# Exploring a minibinder for a YkgJ family protein

The target is a YkgJ family cysteine cluster protein from Thermodesulfobacteriota.

Target sequence: MKFYRIKAHLVKVTAEEILARKLSLARRFFEKYRQNLLKEPKITELLTAHGKAFARAQEVTIETGAASFCARCGREGRSCCGADMELHCDDALLVANLLAGVDFPRKRLWPKACFFLGPAGCVLKIRPLICRNFICPELATALGPEKVSSLQEALEEEARLLFWLTEEIKRWLIKGL

Starting binder: MSVSELYIKIKKYLKKVKVSENDEETFDPLDLLFILKLLLDDADEDEKEEIKKLLKEVKEAYEKRRGILRFFKEFMNER

The predicted pose of the binder on its target:
């Protein structure tokens, strides 16, 4: 039996190659187990609750001006959604997005940006916590402390639900092993 | 790739991560659990025994990493 050395940084595996493997794994897992996952009451309840909280958080980004500000940064090539940010997506998060009906991009749209950054912003509904907890200094200055507080409050509820959703998928996985 | 090849690769990877724990982690044991679930459900009897051996080691790595993440989970609940 031949042994292959598989250490990503030793063989210069790109972020795109790592991501392609994760996406393929998440899609195969979703296709095989989606019906089992969608029959779990806790998972369906969290999907629904998160969807409502996500929609509300997106409304707050518009109302505060955060959405307009970040869209301008993106058009100017200064998006905080840089390359390799996609590596913060674990497989439970990717499966959660598939359960929520997200269609992953087939290729990176902008060479220096996150794989999941589309023409109208991030295509993910269930996003990594680091992406939902980050308000950059320029945005914070532009919004001021009251609007930053409003944005943080809306994102906090959405973040709690996405955390529990991905944890429930992990519990299901472990229980079935 | 065969289950035997995957077993050898995962064992070597897990050993390298232990050596590099003094510097930086280079893998997510959660991804390995997803792989093992897919493989276990499709495995024949001989492959199942090999997968179960890998599963024990990957579960231990996952629970160690999960202990760190439990702090964040409790923090999120208190807000």
């Amino acid at each position: 039996m031949k042994f292959y050395r598989i250490k990503a940084h030793l063989v210069k595996v790109t972020a795109e190659e790592i991501l392609a493997r994760k996406l393929s794994l998440a899609r195969r897992f979703f296709e095989k187990y989606r019906q089992n996952l969608l029959k779990e009451p806790k998972i369906t309840e969290l999907l629904t609750a998160h969807g409502k909280a996500f929609a509300r958080a997106q409304e707050v980004t518009i109302e505060t001006g955060a959405a307009s500000f970040c869209a301008r940064c993106g058009r100017e090539g200064r998006s905080c959604c840089g390359a390799d940010m996609e590596l913060h997506c674990d497989d439970a998060l990717l499966v959660a997005n598939l359960l929520a009906g997200v269609d992953f991009p087939r290729k990176r749209l902008w060479p220096k940006a996150c794989f999941f950054l589309g023409p109208a912003g991030c295509v993910l509904k269930i996003r990594p916590l680091i992406c939902r907890n980050f308000i950059c200094p320029e945005l914070a200055t532009a919004l001021g402390p009251e609007k930053v507080s409003s944005l943080q409050e809306a994102l906090e509820e959405e973040a709690r639900l996405l955390f529990w959703l991905t944890e429930e998928i992990k519990r299901w996985l472990i229980k079935g092993l | 790739m065969s289950v035997s090849e995957l077993y050898i690769k995962i064992k070597k990877y897990l050993k390298k991560v232990k050596v590099s724990e003094n510097d930086e982690e280079t893998f997510d044991p959660l991804d390995l659990l997803f792989i093992l679930k897919l493989l276990l459900d499709d495995a024949d009897e001989d492959e199942k025994e090999e997968i179960k051996k890998l599963l024990k080691e990957v579960k231990e790595a996952y629970e160690k990493r999960r202990g760190i993440l439990r702090f964040f989970k409790e923090f999120m609940n208190e807000r």

Every structure and binding outcome here is computed rather than measured.

## 1. Binder Lys37

What's the verdict on leucine in place of Lys37?

Prediction: Unfavourable, with much weaker binding. From helix 3, lysine lies against the target's Phe29, Tyr33, Trp172, Leu173 and Leu177 and hydrogen-bonds to its Gly176 backbone. Leucine cannot donate that side-chain bond, but the mutant has no reliable docked structure to inspect. The starting binder remains the baseline.

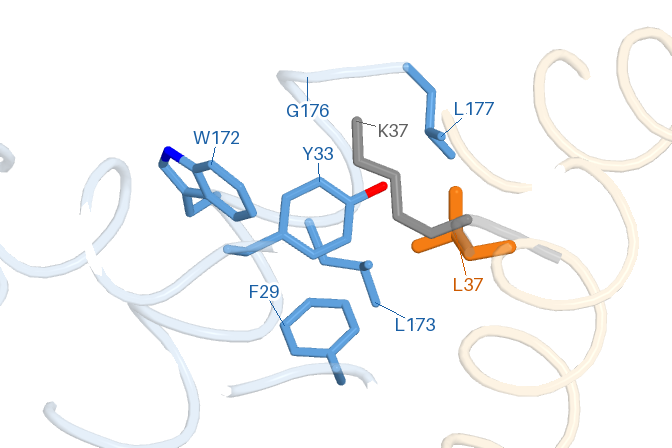
Leucine in place of Lys37 near target Phe29, Tyr33, Trp172 and Gly176, with the old side chain gray, the new orange and the target blue. In every panel, a dashed line is a polar contact in that particular model; the text follows the consensus of the predictions, so the two can differ.

## 2. Binder Phe34 and Leu38

Is methionine in place of both Phe34 and Leu38 a help, a hindrance or neither?

Prediction: A help. On helix 3, Met34 keeps the target's Leu25, Phe29, Asp91 and Leu173 but loses Ala92. Met38 adds target Tyr33 to Arg28, Phe29 and Lys32. Flexible hydrophobic chains may fit this surface better, though neither mutation can be credited alone. The binder shifts, and its Lys37 loses Phe29 and the Gly176 bond. This design becomes the baseline.

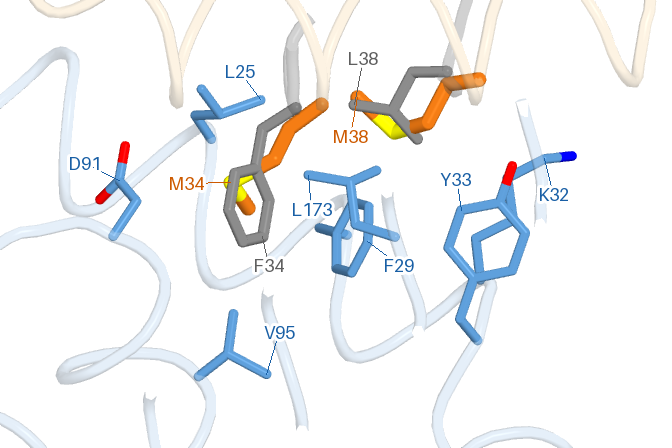
Methionines in place of Phe34 and Leu38, with target Leu25, Phe29, Tyr33 and Leu173.

## 3. Binder Asp41

True or false: leucine in place of Asp41 loosens binding relative to the baseline?

Prediction: True, by a wide margin. This helix 3 aspartate hydrogen-bonds to target Tyr33. Leucine touches Tyr33 and neighbouring Lys32 but cannot make the bond, suggesting that a polar partner matters here.

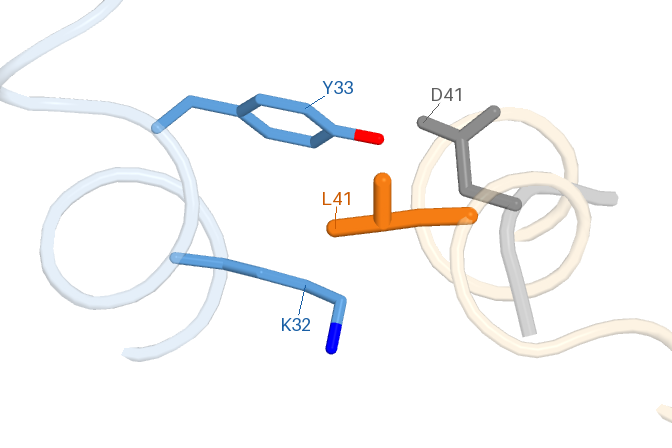
Leucine in place of Asp41, beside target Lys32 and Tyr33.

## 4. Binder Lys16 and Ser20

How do serine in place of Lys16 and lysine in place of Ser20 alter the interaction?

Prediction: They leave it essentially unaltered. These positions, in helix 1 and the following loop, make no lasting target contact before or after.

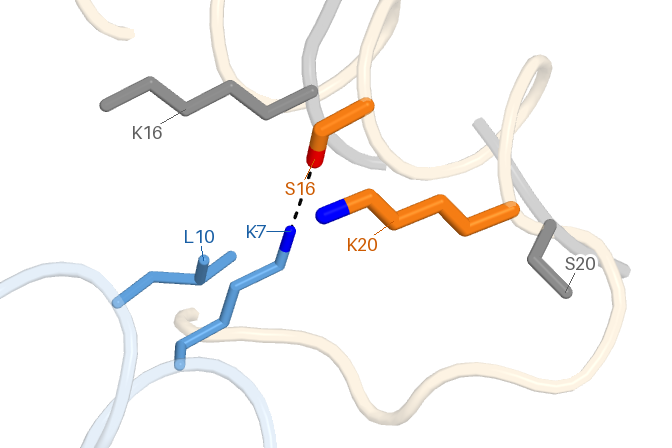
Serine in place of Lys16 and lysine in place of Ser20, with target Lys7 and Leu10.

## 5. Binder Val19 and Asp23

What's the verdict on alanine in place of Val19 and isoleucine in place of Asp23?

Prediction: Neutral, with binding about the same. Neither the loop position 19 nor position 23 in helix 2 consistently reaches the target in either design.

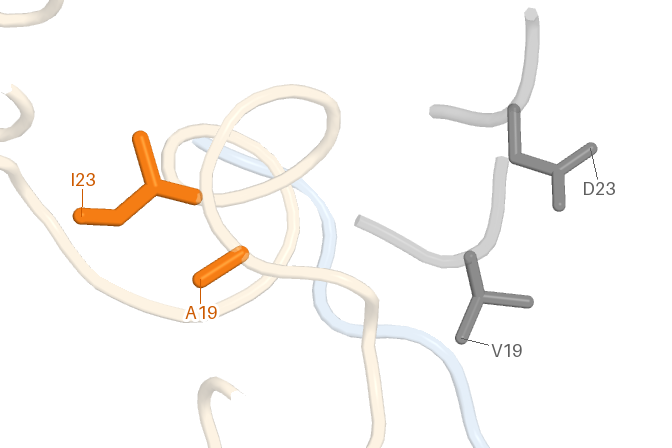
Alanine in place of Val19 and isoleucine in place of Asp23, with no target residue close enough to draw.

## 6. Binder Lys18 and Glu57

Do threonine in place of Lys18 and asparagine in place of Glu57 help or hinder?

Prediction: Neither, really. Both original residues lack stable target contacts, as does Thr18 in the loop. Asn57 in helix 4 meets target Met1, and binder Glu25 gains a backbone hydrogen bond with target Ile6, without evident benefit.

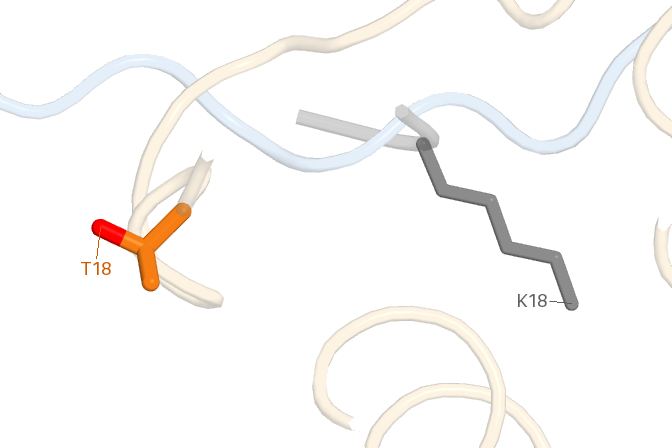
Threonine in place of Lys18, with no target residue within drawing range.

## 7. Binder Asn77

True or false: methionine in place of Asn77 weakens binding?

Prediction: False; binding is roughly equal. In the baseline, this helix 5 asparagine has no persistent target partner. Methionine reaches the target's Arg160 and Phe163, but that patch seems to offer little.

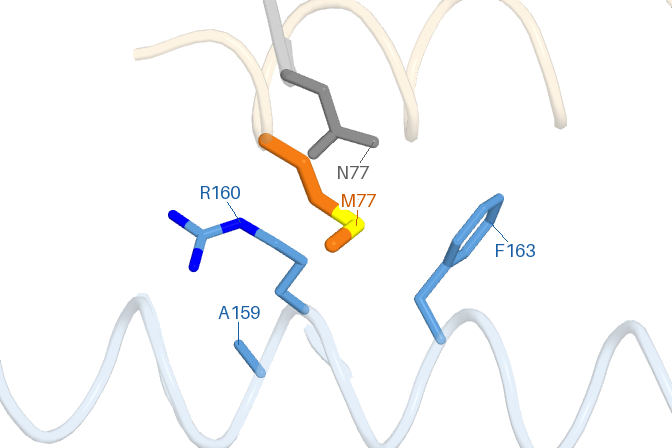
Methionine in place of Asn77, near target Ala159, Arg160 and Phe163.

## 8. Binder Lys16 and Leu33

How do leucine in place of Lys16 and glutamine in place of Leu33 affect the interaction?

Prediction: It is greatly diminished. Leu16 in helix 1 newly touches target Leu10. Gln33 in helix 3 still meets target Leu173 and Leu177, but its polar amide probably suits them poorly. Binder Tyr62 also loses target Ile174. This design alone cannot separate the two mutations.

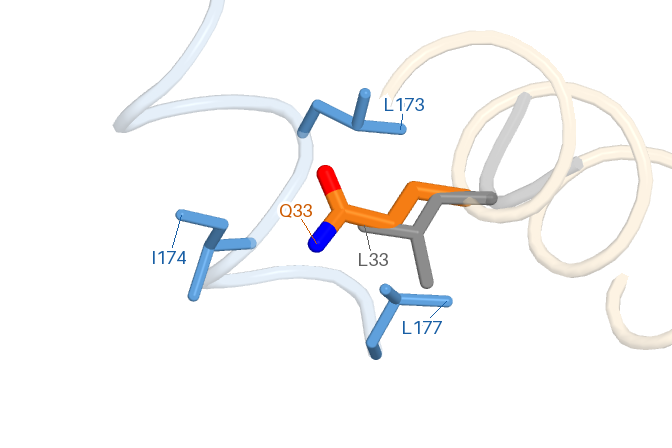
Glutamine in place of Leu33, with target Leu173, Ile174 and Leu177.

## 9. Binder Lys18 and Ser20

What's the verdict on tryptophan in place of Lys18 and tyrosine in place of Ser20?

Prediction: Neutral, with little change in binding. These loop positions previously had no firm contacts. Trp18 now rests on target Phe3 and Tyr20 grazes target Arg5, apparently too peripheral to matter.

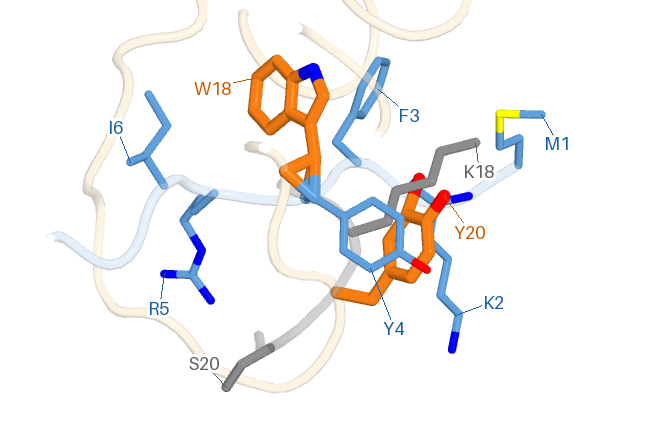
Tryptophan in place of Lys18 and tyrosine in place of Ser20, near target Phe3 and Arg5.

## 10. Binder Met34 and Ala61

Are tryptophan in place of Met34 and methionine in place of Ala61 a help or a hindrance?

Prediction: A major hindrance. Trp34 gives up the target's Leu25 while adding Ala92, Val95 and Ile169. Binder Lys37 loses a backbone hydrogen bond involving target Tyr33. The bulky ring may push the binder out of position, although Met61 in helix 4, which like alanine stays off the target, could also contribute.

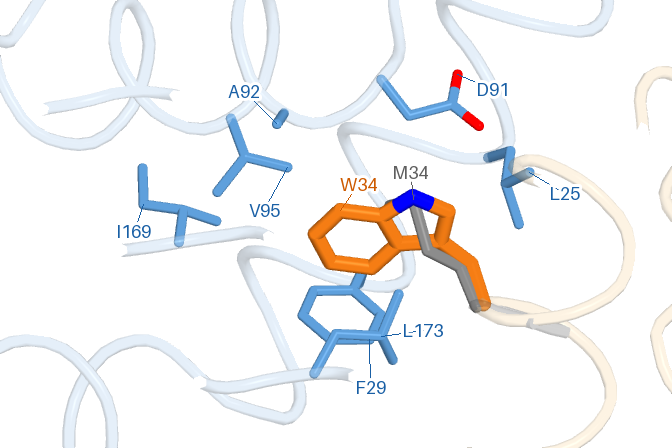
Tryptophan in place of Met34, among target Leu25, Phe29, Val95, Ile169 and Leu173.

## 11. Binder Leu33

True or false: glutamine in place of Leu33, on its own, weakens binding?

Prediction: True, it binds less tightly. Leucine nestles against target Leu173 and Leu177, whereas glutamine only brushes Leu173 and Ile174. This suggests a need for a hydrophobic side chain, and probably explains part of design 8's larger drop.

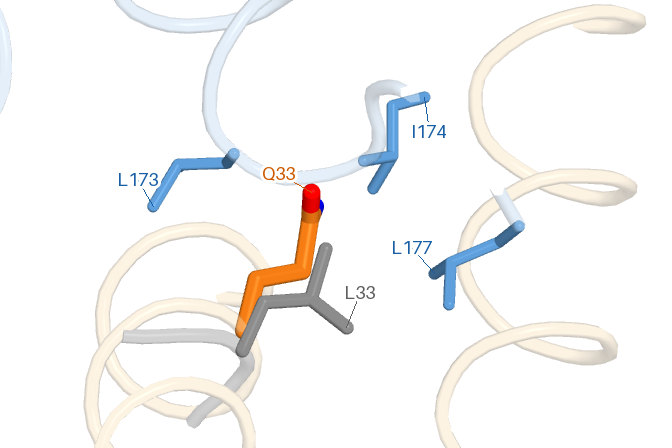
Glutamine in place of Leu33, beside target Leu173, Ile174 and Leu177.

## 12. Binder Tyr62

How does isoleucine in place of Tyr62 change the interaction?

Prediction: It stays much the same. Both side chains contact target Ile174 from helix 4, so the aromatic ring appears dispensable. The baseline is still design 2.

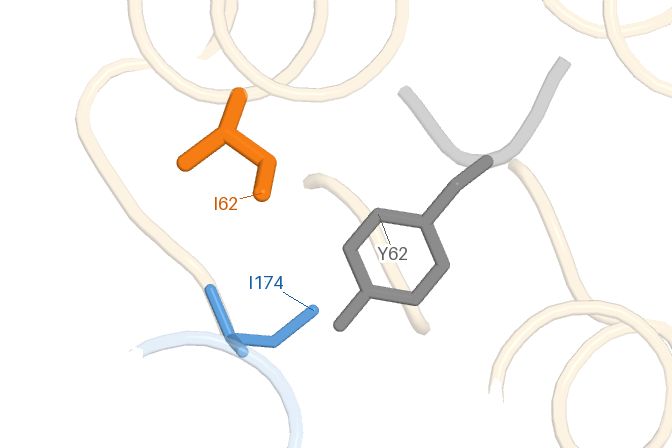
Isoleucine in place of Tyr62, next to target Ile174.

## 13. Binder Phe27

What's the verdict on aspartate in place of Phe27?

Prediction: Favourable; binding improves. The loop phenylalanine touches target Ile6, while aspartate has no regular partner, so the gain looks indirect. As the binder repositions, helix 2 engages: its Asn22 contacts target Arg21, and its Glu25 and Asp23 form salt bridges with target Arg21 and Arg28 respectively. The bridge from binder Arg66 to target Glu167 is lost. This design becomes the baseline.

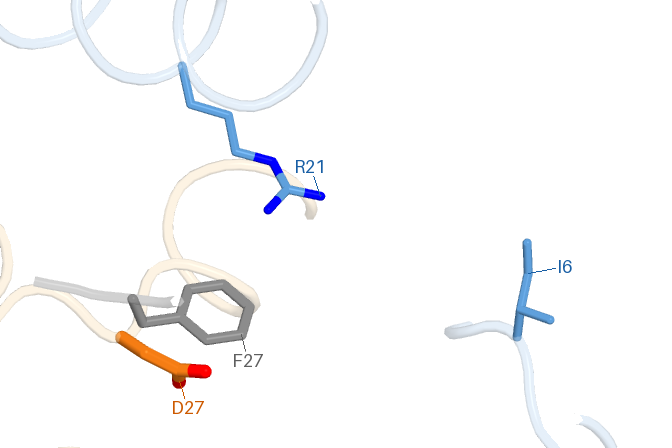
Aspartate in place of Phe27, with target Ile6 and Arg21.

## 14. Binder Asp31 and Ile35

Does glutamate in place of both Asp31 and Ile35 help or hinder?

Prediction: It hinders, severely. On helix 3, Glu31 trades a salt bridge with target Lys22 for one with Arg21. Glu35 keeps isoleucine's contact with target Leu25 and bridges to Arg28. Helix 2 loses its links to both arginines, so the glutamates may simply steal existing partners while putting charge against a leucine.

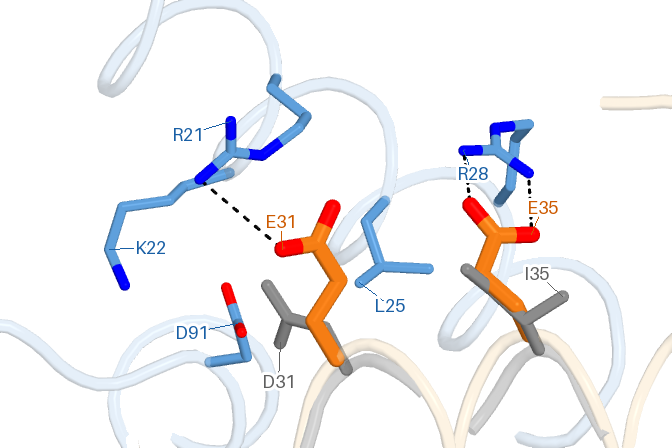
Glutamates in place of Asp31 and Ile35, with target Arg21, Lys22, Leu25 and Arg28.

## 15. Binder Lys37 and Lys59

True or false: leucine in place of both Lys37 and Lys59 loosens binding?

Prediction: True, and greatly so. Leu37 keeps the hydrophobic contacts but forfeits the hydrogen bond to the target's Gly176 backbone, which lysine makes again in this baseline. In helix 4, Lys59 bonds to the backbone of target Lys175 and Leu177, while Leu59 merely skims Ile174. Losing these polar anchors is a plausible cause, though design 1 suggests Leu37 could be enough alone.

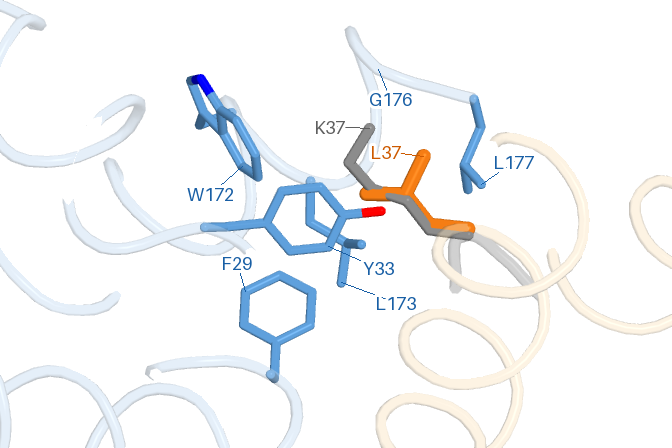
Leucine in place of Lys37, with target Tyr33, Trp172, Leu173, Gly176 and Leu177.

## What this target wants

Design 13 is the best overall, with a confidently modelled interface and stronger predicted binding than the start. It carries Met34, Met38 and Asp27.

Final binder: MSVSELYIKIKKYLKKVKVSENDEETDDPLDLLMILKMLLDDADEDEKEEIKKLLKEVKEAYEKRRGILRFFKEFMNER

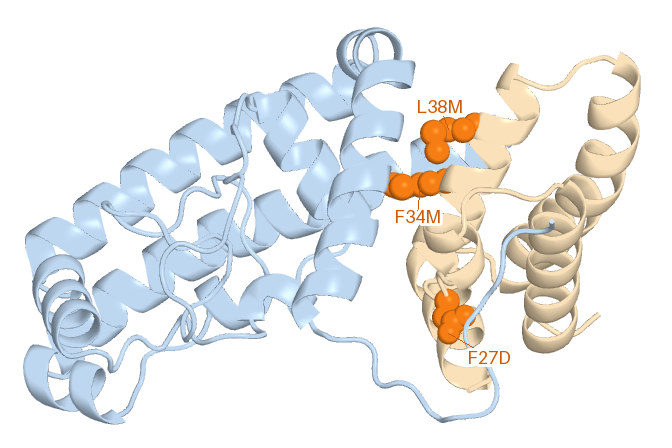
The final complex, with the target pale blue, the binder pale orange and side chains changed from the start as orange spheres.

The predictions favour a hydrophobic core on binder helix 3: Leu33 against target Leu173 and Leu177, and the Met34 and Met38 pair around target Phe29. Binder Leu30 and Ile35 add packing, and position 62 accepts tyrosine or isoleucine.

They also favour polar anchors: binder Lys37, and possibly Lys59, at the target's C-terminal backbone, and binder Asp41 at target Tyr33. The binder's acidic residues 23, 25, 28, 31 and 42 pair with the target's Arg21, Lys22, Arg28 and Lys32, with aspartate preferred over phenylalanine at binder position 27.

On the binder, the predictions argue against leucine at 37 or 41, glutamine at 33, glutamates together at 31 and 35, and probably tryptophan at 34. Extra contacts at the fringe bring no expected gain.